The starting design is an antibody Fv modelled against a head-to-tail connector complex protein.

Target sequence: MSQWDEVVEVYSAVENTDGIYAKRDWTGPVLVLSSRASVQPDRNFEMRSPERDLAQERLHVYLPYTELVDDQHRVKWRGDWYEVDGPPDLWPYGSTRHTHLIIWRAKNG

Starting design: VH: QVQLQQPGTELVKPGASVKLSCKASGYTFNAALMHWVKQRPGQGLEWIGHIYLLKDKTNYNEKFKRMATLTVDKSSSTAYMQLSSLTSEDSAVYYCARPGPEPTSAMGYWGQGTSVTVSS VL: EIQMTQTTSSLSASLGDRVTISCRASQDMIITVNWYQQKPDGTVKLLIYYDDKLESGVPSRFSGSGSGTDYSLTISNLEQEDIATYFCQQNTYPPYTFGGGTKLEIK

Folding the sequences together gives this model.
């Protein structure tokens, strides 16, 4: 397992449940967890889709095992906000139990 | 200022259950978790579990899983812990705690604790 | 489950002393360690998070250090208000276990 040299913060929106609609409110995000993490660029994305690589940053995040994160959360890393791309990969067994996320943001905001 | 309000004492008989409350007040909601911690007289701190306040998702220390149940009443900003089938070993102070004010998972806000005494 | 061990359960020191409290993790895993102060009246306060980060409002005479399995809390220039029990906690792998505590007394 790579060294967990980084810190990430995972946030949830506040859900407004007016009638039959749930809307996510990101003006006051709620901290779900903060954790040391390994953060690596998605090298396959860079090689496979070079024109998309100019438009967005995609990263792999490895955390100590947790089931608290889902694909509706956002991640803050080094002051920048990222969205979680798809459900986390859970690795619940062994001495290196971890959770793997793919996160992304637009590069020109 | 941020406060987690817990009742001071609870006296219960062996075999009974008790429901402990932790009411949050005076804070900007900026964290999703409430933790519960046990401390027997003259002993150290034991983590019982936590509850994700927005979605009722819980995580328990296996040691407490059969006797502790964590819930939340979102409308009153109150977290609850029910302790079941109490014995004298369950006589302790029970704290609620949550992250803040720093954006860390560390428990920055603590209630003052509820002293539970189990005696006949 | 990761156990946190504070081998010193009680410590006496004089005002103005530099005091170091140790904490050891049972497994060599990458964890984060917090330190808490519990006053004699039972109130608990976070001092240090992420091994060495000082919580807001905590005096700068408190500092944390460590990595791997060995962590410590240092109090420089001990004051009367520092009479308390100090607990470490690992905060990475549930259950988030505490050390057994180190009770600090003034000579």
């Amino acid at each position: 397992m790579s060294q967990w040299d980084e810190v990430v913060e995972v946030y949830s929106a506040v859900e407004n449940t007016d009638g039959i609609y749930a809307k996510r409110d990101w003006t006051g995000p709620v901290l779900v967890l903060s954790s040391r993490a390994s953060v690596q660029p998605d090298r396959n994305f860079e090689m496979r889709s070079p024109e998309r690589d100019l438009a967005q940053e995609r990263l792999h995040v490895y955390l100590p095992y947790t089931e608290l994160v889902d694909d509706q959360h956002r991640v803050k890393w080094r002051g920048d906000w990222y969205e979680v791309d798809g459900p986390p990969d859970l690795w619940p067994y062994g001495s290196t139990r971890h959770t793997h996320l793919i996160i992304w943001r637009a590069k020109n905001g | 200022q941020v406060q987690l309000q817990q009742p001071g004492t609870e006296l219960v008989k062996p075999g009974a259950s008790v429901k402990l409350s932790c009411k949050a007040s005076g804070y900007t909601f900026n964290a999703a978790l409430m933790h519960w911690v046990k401390q027997r007289p003259g002993q150290g701190l034991e983590w019982i579990g936590h509850i994700y306040l927005l979605k009722d998702k819980t995580n328990y220390n296996e040691k407490f899983k059969r006797m502790a149940t964590l819930t939340v009443d979102k409308s009153s900003s109150t977290a609850y812990m029910q302790l079941s089938s109490l014995t004298s070993e369950d006589s302790a102070v029970y704290y609620c705690a949550r992250p803040g004010p720093e954006p860390t998972s560390a428990m920055g806000y603590w209630g003052q604790g509820t002293s539970v005494t189990v005696s006949s | 489950e990761i156990q946190m061990t504070q081998t010193t359960s009680s410590l006496s020191a004089s005002l103005g002393d530099r005091v170091t409290i140790s904490c050891r993790a049972s497994q060599d895993m990458i964890i984060t360690v917090n330190w808490y102060q519990q006053k004699p009246d039972g109130t608990v306060k976070l001092l240090i998070y992420y091994d060495d980060k000082l919580e807001s409002g905590v005096p700068s005479r408190f500092s944390g250090s460590g990595s791997g399995t060995d962590y410590s809390l240092t109090i420089s220039n001990l004051e009367q208000e520092d009479i308390a029990t100090y607990f470490c906690q690992q905060n990475t792998y549930p259950p988030y276990t505490f050390g057994g505590g180190t009770k600090l007394e003034i000579k």

Residues are numbered sequentially along each chain, not by an antibody scheme. All structures and changes in binding are predictions, not measurements.

The Fv lies along the target strand running from Val30 to Arg36. Heavy-chain Asn30 and Ala32 make backbone hydrogen bonds with target Leu31, while CDR-H2 meets target Val30, Val32, Glu67 and Asp70, and CDR-H3 meets Glu9 and Ser34. The light chain covers target Trp4, Val7, Ser34, Arg36 and Pro64. Each step mutates the reference, the best design so far, which is initially this one.

Step 1 is heavy-chain p.Asn30Val + p.Lys55Leu. Asn30 in CDR-H1 pairs with the backbone of target Leu31, and Lys55 in CDR-H2 forms a salt bridge with target Asp70, although it lies near the like-charged Arg24. The variant scores far below the reference. No reliable binding arrangement emerges. Leucine cannot keep the salt bridge and valine may strain the loop, but their effects cannot be separated.

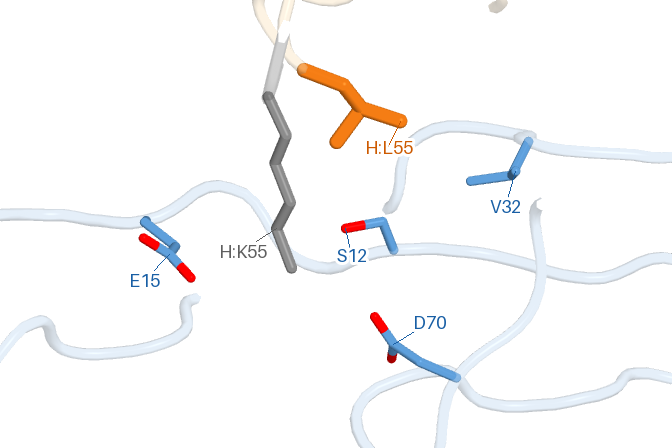
Heavy-chain p.Lys55Leu near target Glu15 and Asp70, with the old side chain gray, the new one orange and target residues blue. In every panel, a dashed line is a polar contact in that particular model; the text counts only contacts that most of the models share.

Step 2 makes heavy-chain p.Thr104Val + p.Ser105Leu in CDR-H3. Thr104 grazes target Leu31 and Ser34, and Ser105 hydrogen-bonds with Ser34. The pair ranks worse. Its placement is uncertain, but both mutations remove a hydroxyl, which may suit the polar groups of this strand poorly.

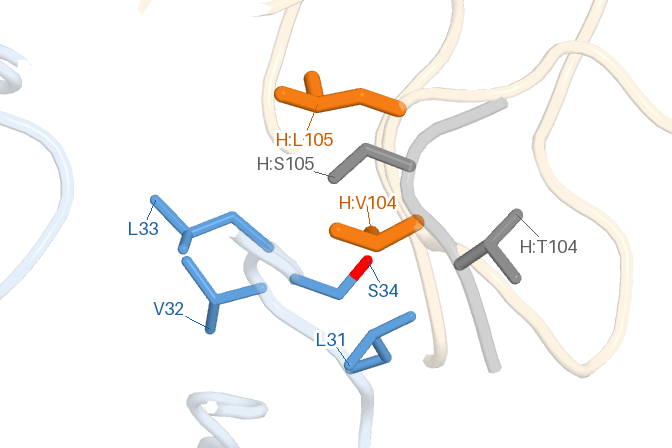
Heavy-chain p.Thr104Val + p.Ser105Leu, overlaid on the reference pose beside target Leu31 to Ser34.

Step 3 combines heavy-chain p.Leu54Asp + light-chain p.Ile30Trp. Leu54 in CDR-H2 rests on target Val30, and Ile30 in CDR-L1 on target Trp4. Together they are predicted to impair binding severely. The model cannot place this variant with confidence. A charge beside valine could be costly, as could the added bulk of tryptophan.

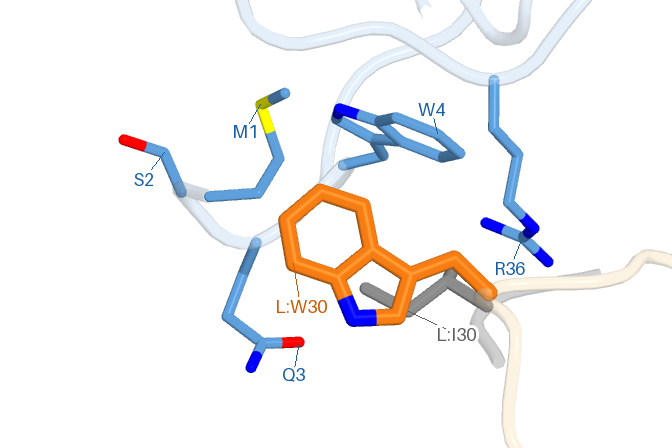
Light-chain p.Ile30Trp, overlaid on the reference pose near target Trp4 and Arg36.

Step 4 takes heavy-chain p.Thr104Val alone, at the residue that brushes target Leu31 and Ser34. It ranks far worse. There is no dependable pose, and such slight contacts do not explain the loss. Valine is nearly the same shape as threonine, so the hydroxyl may matter, perhaps by supporting the loop.

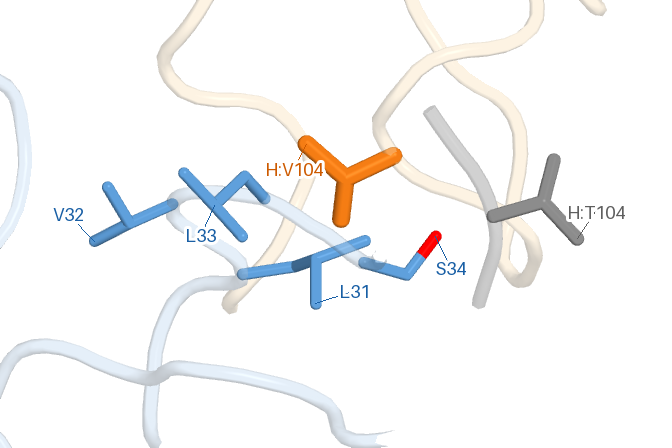
Heavy-chain p.Thr104Val, overlaid on the reference pose near target Leu31 and Ser34.

In step 5, heavy-chain p.Tyr52Ile + light-chain p.Thr92Val changes residues that sit against target Val32 and Pro64, respectively. The result scores far below the reference. Its contacts cannot be read reliably. Isoleucine may lack the reach of the CDR-H2 ring, though the lost hydroxyl in CDR-L3 could also contribute.

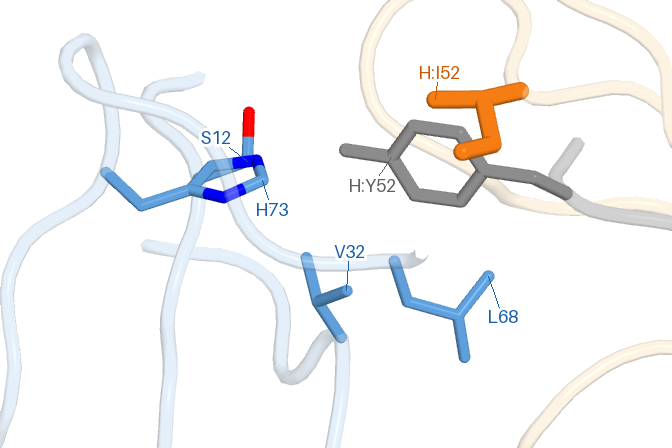
Heavy-chain p.Tyr52Ile among target Val32, Leu68 and His73.

Step 6, heavy-chain p.Pro103Met, replaces the CDR-H3 proline that leans on target Glu9. Predicted binding is greatly impaired. The complex has no well-defined arrangement. Proline restricts the backbone, so a flexible methionine may let the loop lose its shape.

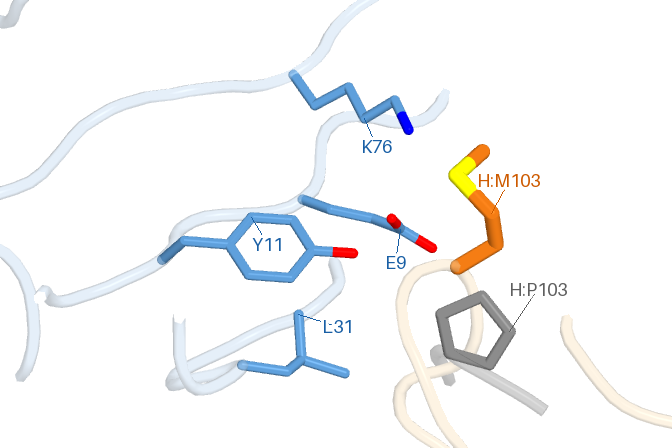
Heavy-chain p.Pro103Met near target Glu9, Tyr11 and Leu31.

Step 7 is heavy-chain p.Ala31Lys, at a CDR-H1 residue in faint contact with target Val30 and Leu31. This ranks far worse. The docking becomes uncertain. Ala31 lies between the two residues that pair with the target backbone, where a long, charged side chain probably finds little room.

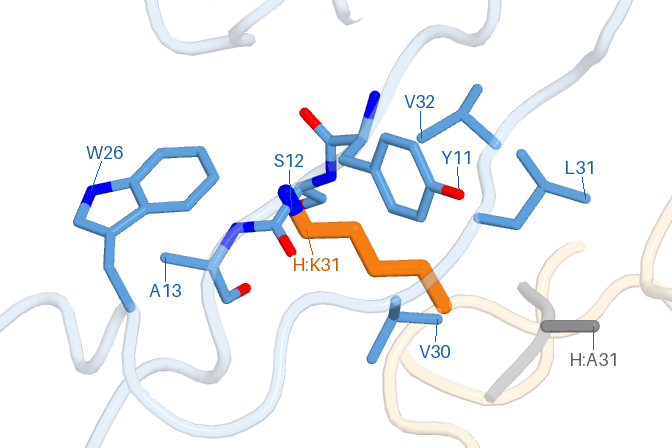
Heavy-chain p.Ala31Lys, overlaid on the reference pose near target Tyr11, Val30 and Leu31.

Step 8, light-chain p.Pro94Ala, alters a CDR-L3 residue with no consistent target contact. It scores above the reference and is carried forward. Ala94 has no consistent contact either, but heavy-chain Tyr52 now rests against target His73. The benefit is probably indirect: removing proline frees the backbone and restores an amide hydrogen, which may help the loop settle.

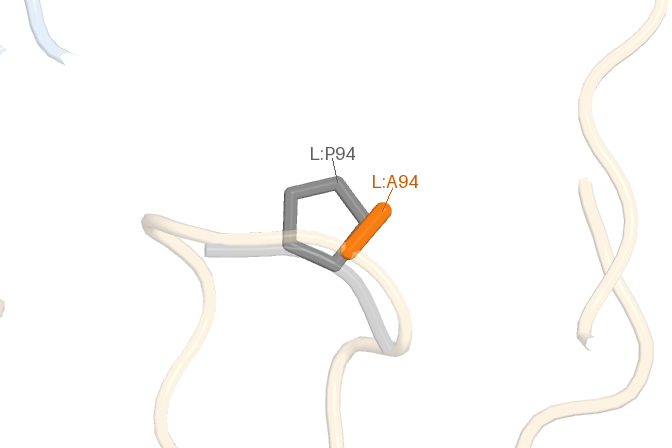
Light-chain p.Pro94Ala, with no target residue close enough to be drawn.

Step 9 makes heavy-chain p.Leu54Gln + light-chain p.Ile30Trp. In the current reference, Leu54 only skims target Ser12 and Ala13, while Ile30 lies against target Trp4. The pair is predicted to improve binding, and both mutations join the reference. Gln54 extends its light contacts to target Val14, Glu15 and Val30, Trp30 stays on Trp4, and heavy-chain Lys57 stops packing against target Glu67. Neither mutation can take sole credit. Since step 3 also had Trp30, the aspartate looks the likelier problem there, perhaps because target Glu15 is nearby, although that design also lacked Ala94.

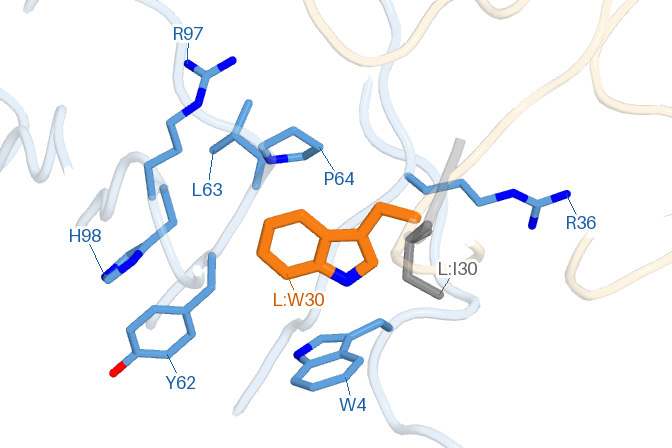
Light-chain p.Ile30Trp among target Trp4, Arg36, Pro64 and Arg97.

Step 10 is light-chain p.Tyr93Arg, at the CDR-L3 ring that lies against target Pro64 and Arg97. It scores far below the reference. No trustworthy pose results. Arginine gives up a flat packing surface and brings positive charge toward Arg97, and either could account for the drop.

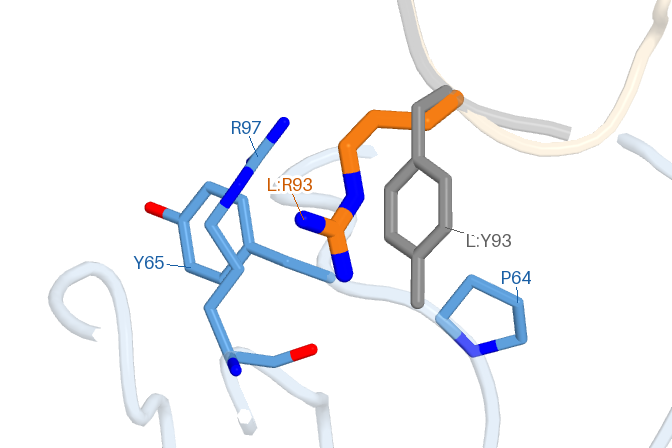
Light-chain p.Tyr93Arg, overlaid on the reference pose near target Pro64, Tyr65 and Arg97.

Step 11, light-chain p.Trp30Arg, replaces the ring that contacts target Trp4. The variant ranks far worse. Its position on the target is unresolved. Isoleucine and tryptophan both pack here, so the site probably prefers a nonpolar side chain, and nearby target Arg36 may repel another arginine.

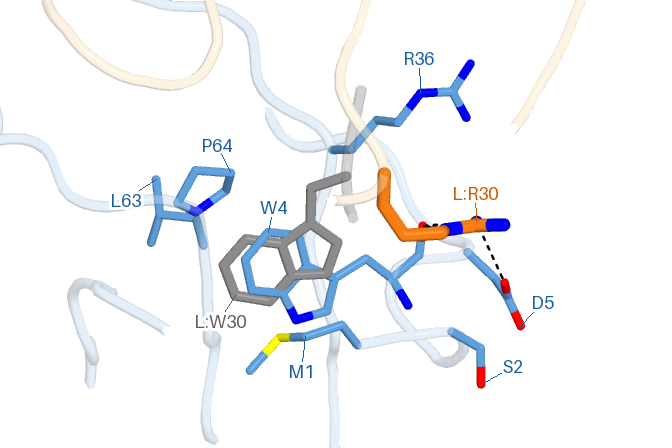
Light-chain p.Trp30Arg near target Trp4, Arg36 and Pro64.

Step 12 brings heavy-chain p.Asn30Tyr + p.Tyr52Phe. Asn30 touches target Val30 and pairs with the Leu31 backbone, while Tyr52 covers target Val32 and now hydrogen-bonds to His73. The combination is predicted to impair binding sharply. No convincing complex forms in the model. Phenylalanine cannot make the His73 bond, and tyrosine at position 30 may disturb the backbone pairing; either or both could be responsible.

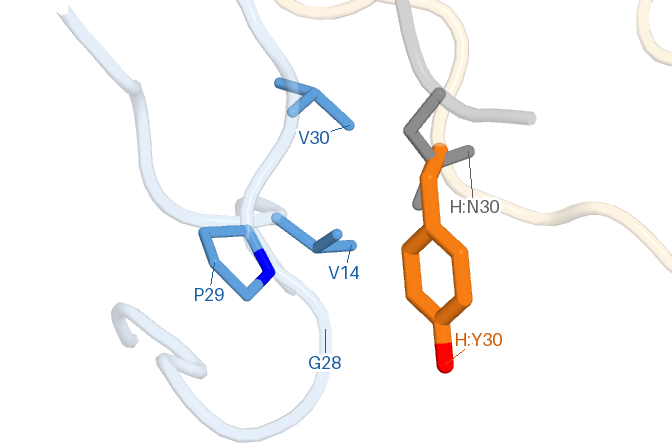
Heavy-chain p.Asn30Tyr near target Val14, Pro29 and Val30.

Step 13 is heavy-chain p.Tyr52Asp + light-chain p.Trp30Ile, changing the partner of target Val32 and His73 along with that of Trp4. It scores far below the reference. The pose is again unreliable. Isoleucine served at light-chain position 30 in the starting design, so suspicion falls mainly on the aspartate, which puts a charge where a ring covered valine.

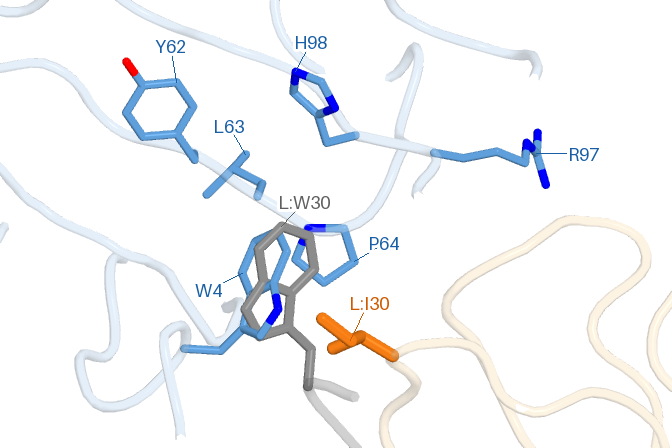
Light-chain p.Trp30Ile near target Trp4, Pro64 and Arg97.

Step 14 makes light-chain p.Ile31Glu + p.Thr32Gln in CDR-L1, where Ile31 grazes target Arg36 and Thr32 packs against it. The variant ranks better and becomes the reference. Glu31 hydrogen-bonds to Arg36 through its own backbone, while Gln32 keeps the packing and bonds to the Arg36 backbone. Light-chain Tyr50 gains contact with target Ser35 and Arg36, though heavy-chain Ser105 loses one hydrogen bond to target Ser34. The closer polar fit around Arg36 probably explains the gain. Glutamate's charge may help, but it makes no salt bridge, and neither mutation is tested alone.

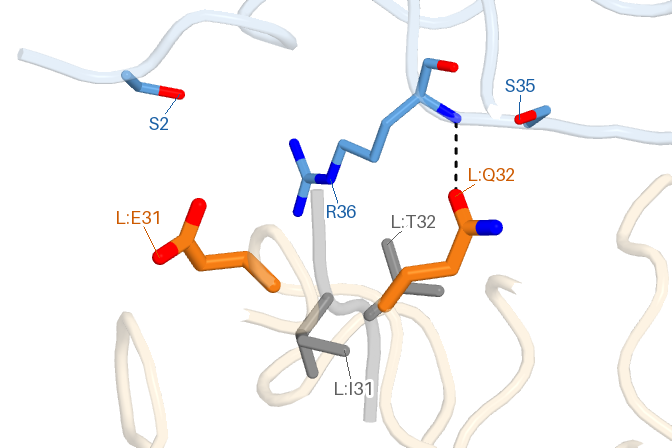
Light-chain p.Ile31Glu + p.Thr32Gln beside target Ser2, Ser35 and Arg36.

Step 15, heavy-chain p.Ser105Arg, changes the serine that still bonds to the backbone of target Ser34. Predicted binding is much poorer. Arg105 lies against target Leu33 instead, heavy-chain Asn30 leaves target Val30, and both CDR-H1 backbone bonds to Leu31 disappear. The large side chain appears to lever the heavy chain away from the strand. The leucine in step 2 is also bulkier than serine, but its own effect is unknown.

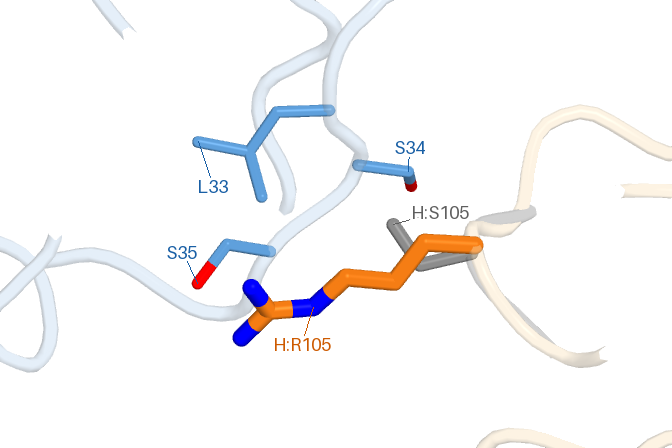
Heavy-chain p.Ser105Arg beside target Leu33, Ser34 and Ser35.

Step 16 is light-chain p.Trp30Asp + p.Tyr93Ile. Trp30 now spans target Ser2, Gln3 and Trp4, while Tyr93 contacts target Pro64, Tyr65 and Arg97 and bonds to the Arg97 backbone. The pair ranks far worse. The Fv shifts, leaving Asp30 against Arg97 and Ile93 against Tyr65 alone. Heavy-chain CDR-H2 picks up contacts with target Glu15 and Asp70, but the heavy chain loses contacts with Leu68, His73 and Glu9. Removing both rings probably loosens the light chain's hold, and the new contacts do not compensate.

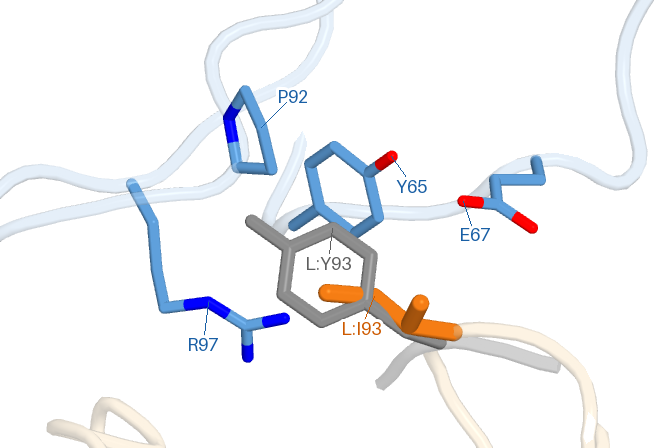
Light-chain p.Tyr93Ile near target Tyr65, Glu67 and Arg97, with the old binder overlaid on the new pose.

Step 17 makes light-chain p.Trp30Ile + p.Gln32Asn. Trp30 covers target Ser2 to Trp4, and Gln32 rests on target Arg36 and bonds to its backbone. The variant scores about level with the reference, which is retained. Ile30 contacts target Trp4, Arg36 and Pro64, the shorter Asn32 hardly reaches Arg36, and light-chain Tyr93 loses its bond to target Arg97. Isoleucine's packing may offset these losses; in any case, neither Trp30 nor Gln32 appears essential.

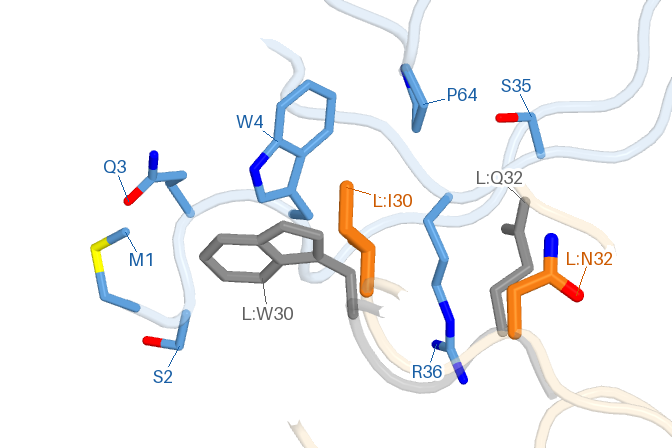
Light-chain p.Trp30Ile + p.Gln32Asn near target Trp4, Arg36 and Pro64.

The best design overall is the one from step 14, carrying heavy-chain p.Leu54Gln and light-chain p.Ile30Trp + p.Ile31Glu + p.Thr32Gln + p.Pro94Ala. It ranks far better than the start, and its interface is confidently predicted. In this model, heavy-chain Gln54 hydrogen-bonds to target Ser12 and the backbones of Ala13 and Glu15. Light-chain Ala94 bonds to target Arg97 through the backbone amide that proline lacks.

Final design: VH: QVQLQQPGTELVKPGASVKLSCKASGYTFNAALMHWVKQRPGQGLEWIGHIYLQKDKTNYNEKFKRMATLTVDKSSSTAYMQLSSLTSEDSAVYYCARPGPEPTSAMGYWGQGTSVTVSS VL: EIQMTQTTSSLSASLGDRVTISCRASQDMWEQVNWYQQKPDGTVKLLIYYDDKLESGVPSRFSGSGSGTDYSLTISNLEQEDIATYFCQQNTYAPYTFGGGTKLEIK

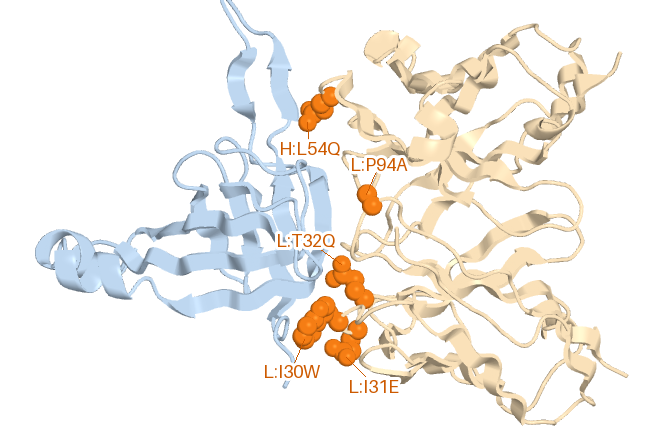
The whole final complex, with the target pale blue, the binder pale orange and side chains that differ from the start as orange spheres.

The predictions favor a binder that follows the target's Val30 to Arg36 strand closely. On the heavy chain, that means preserving the backbone pairing of Asn30 and Ala32 with target Leu31, a small residue at 31, and the compact Pro103, Thr104 and Ser105 in CDR-H3. They also favor tyrosine at 52 for target Val32 and His73, a neutral polar side chain at 54, and lysine at 55 opposite target Asp70, although these preferences rest on paired mutations.

On the light chain, they favor a nonpolar residue at 30 against target Trp4, tyrosine at 93 over target Pro64 and Arg97, and alanine over proline at 94. Target Arg36 is best met by polar residues at 31 and 32, alongside Tyr50 and the Asp51 salt bridge, both present throughout. The changes to avoid are bulky side chains beside the strand, loss of the heavy-chain Thr104 hydroxyl, and charged residues in place of the rings that pack against the target.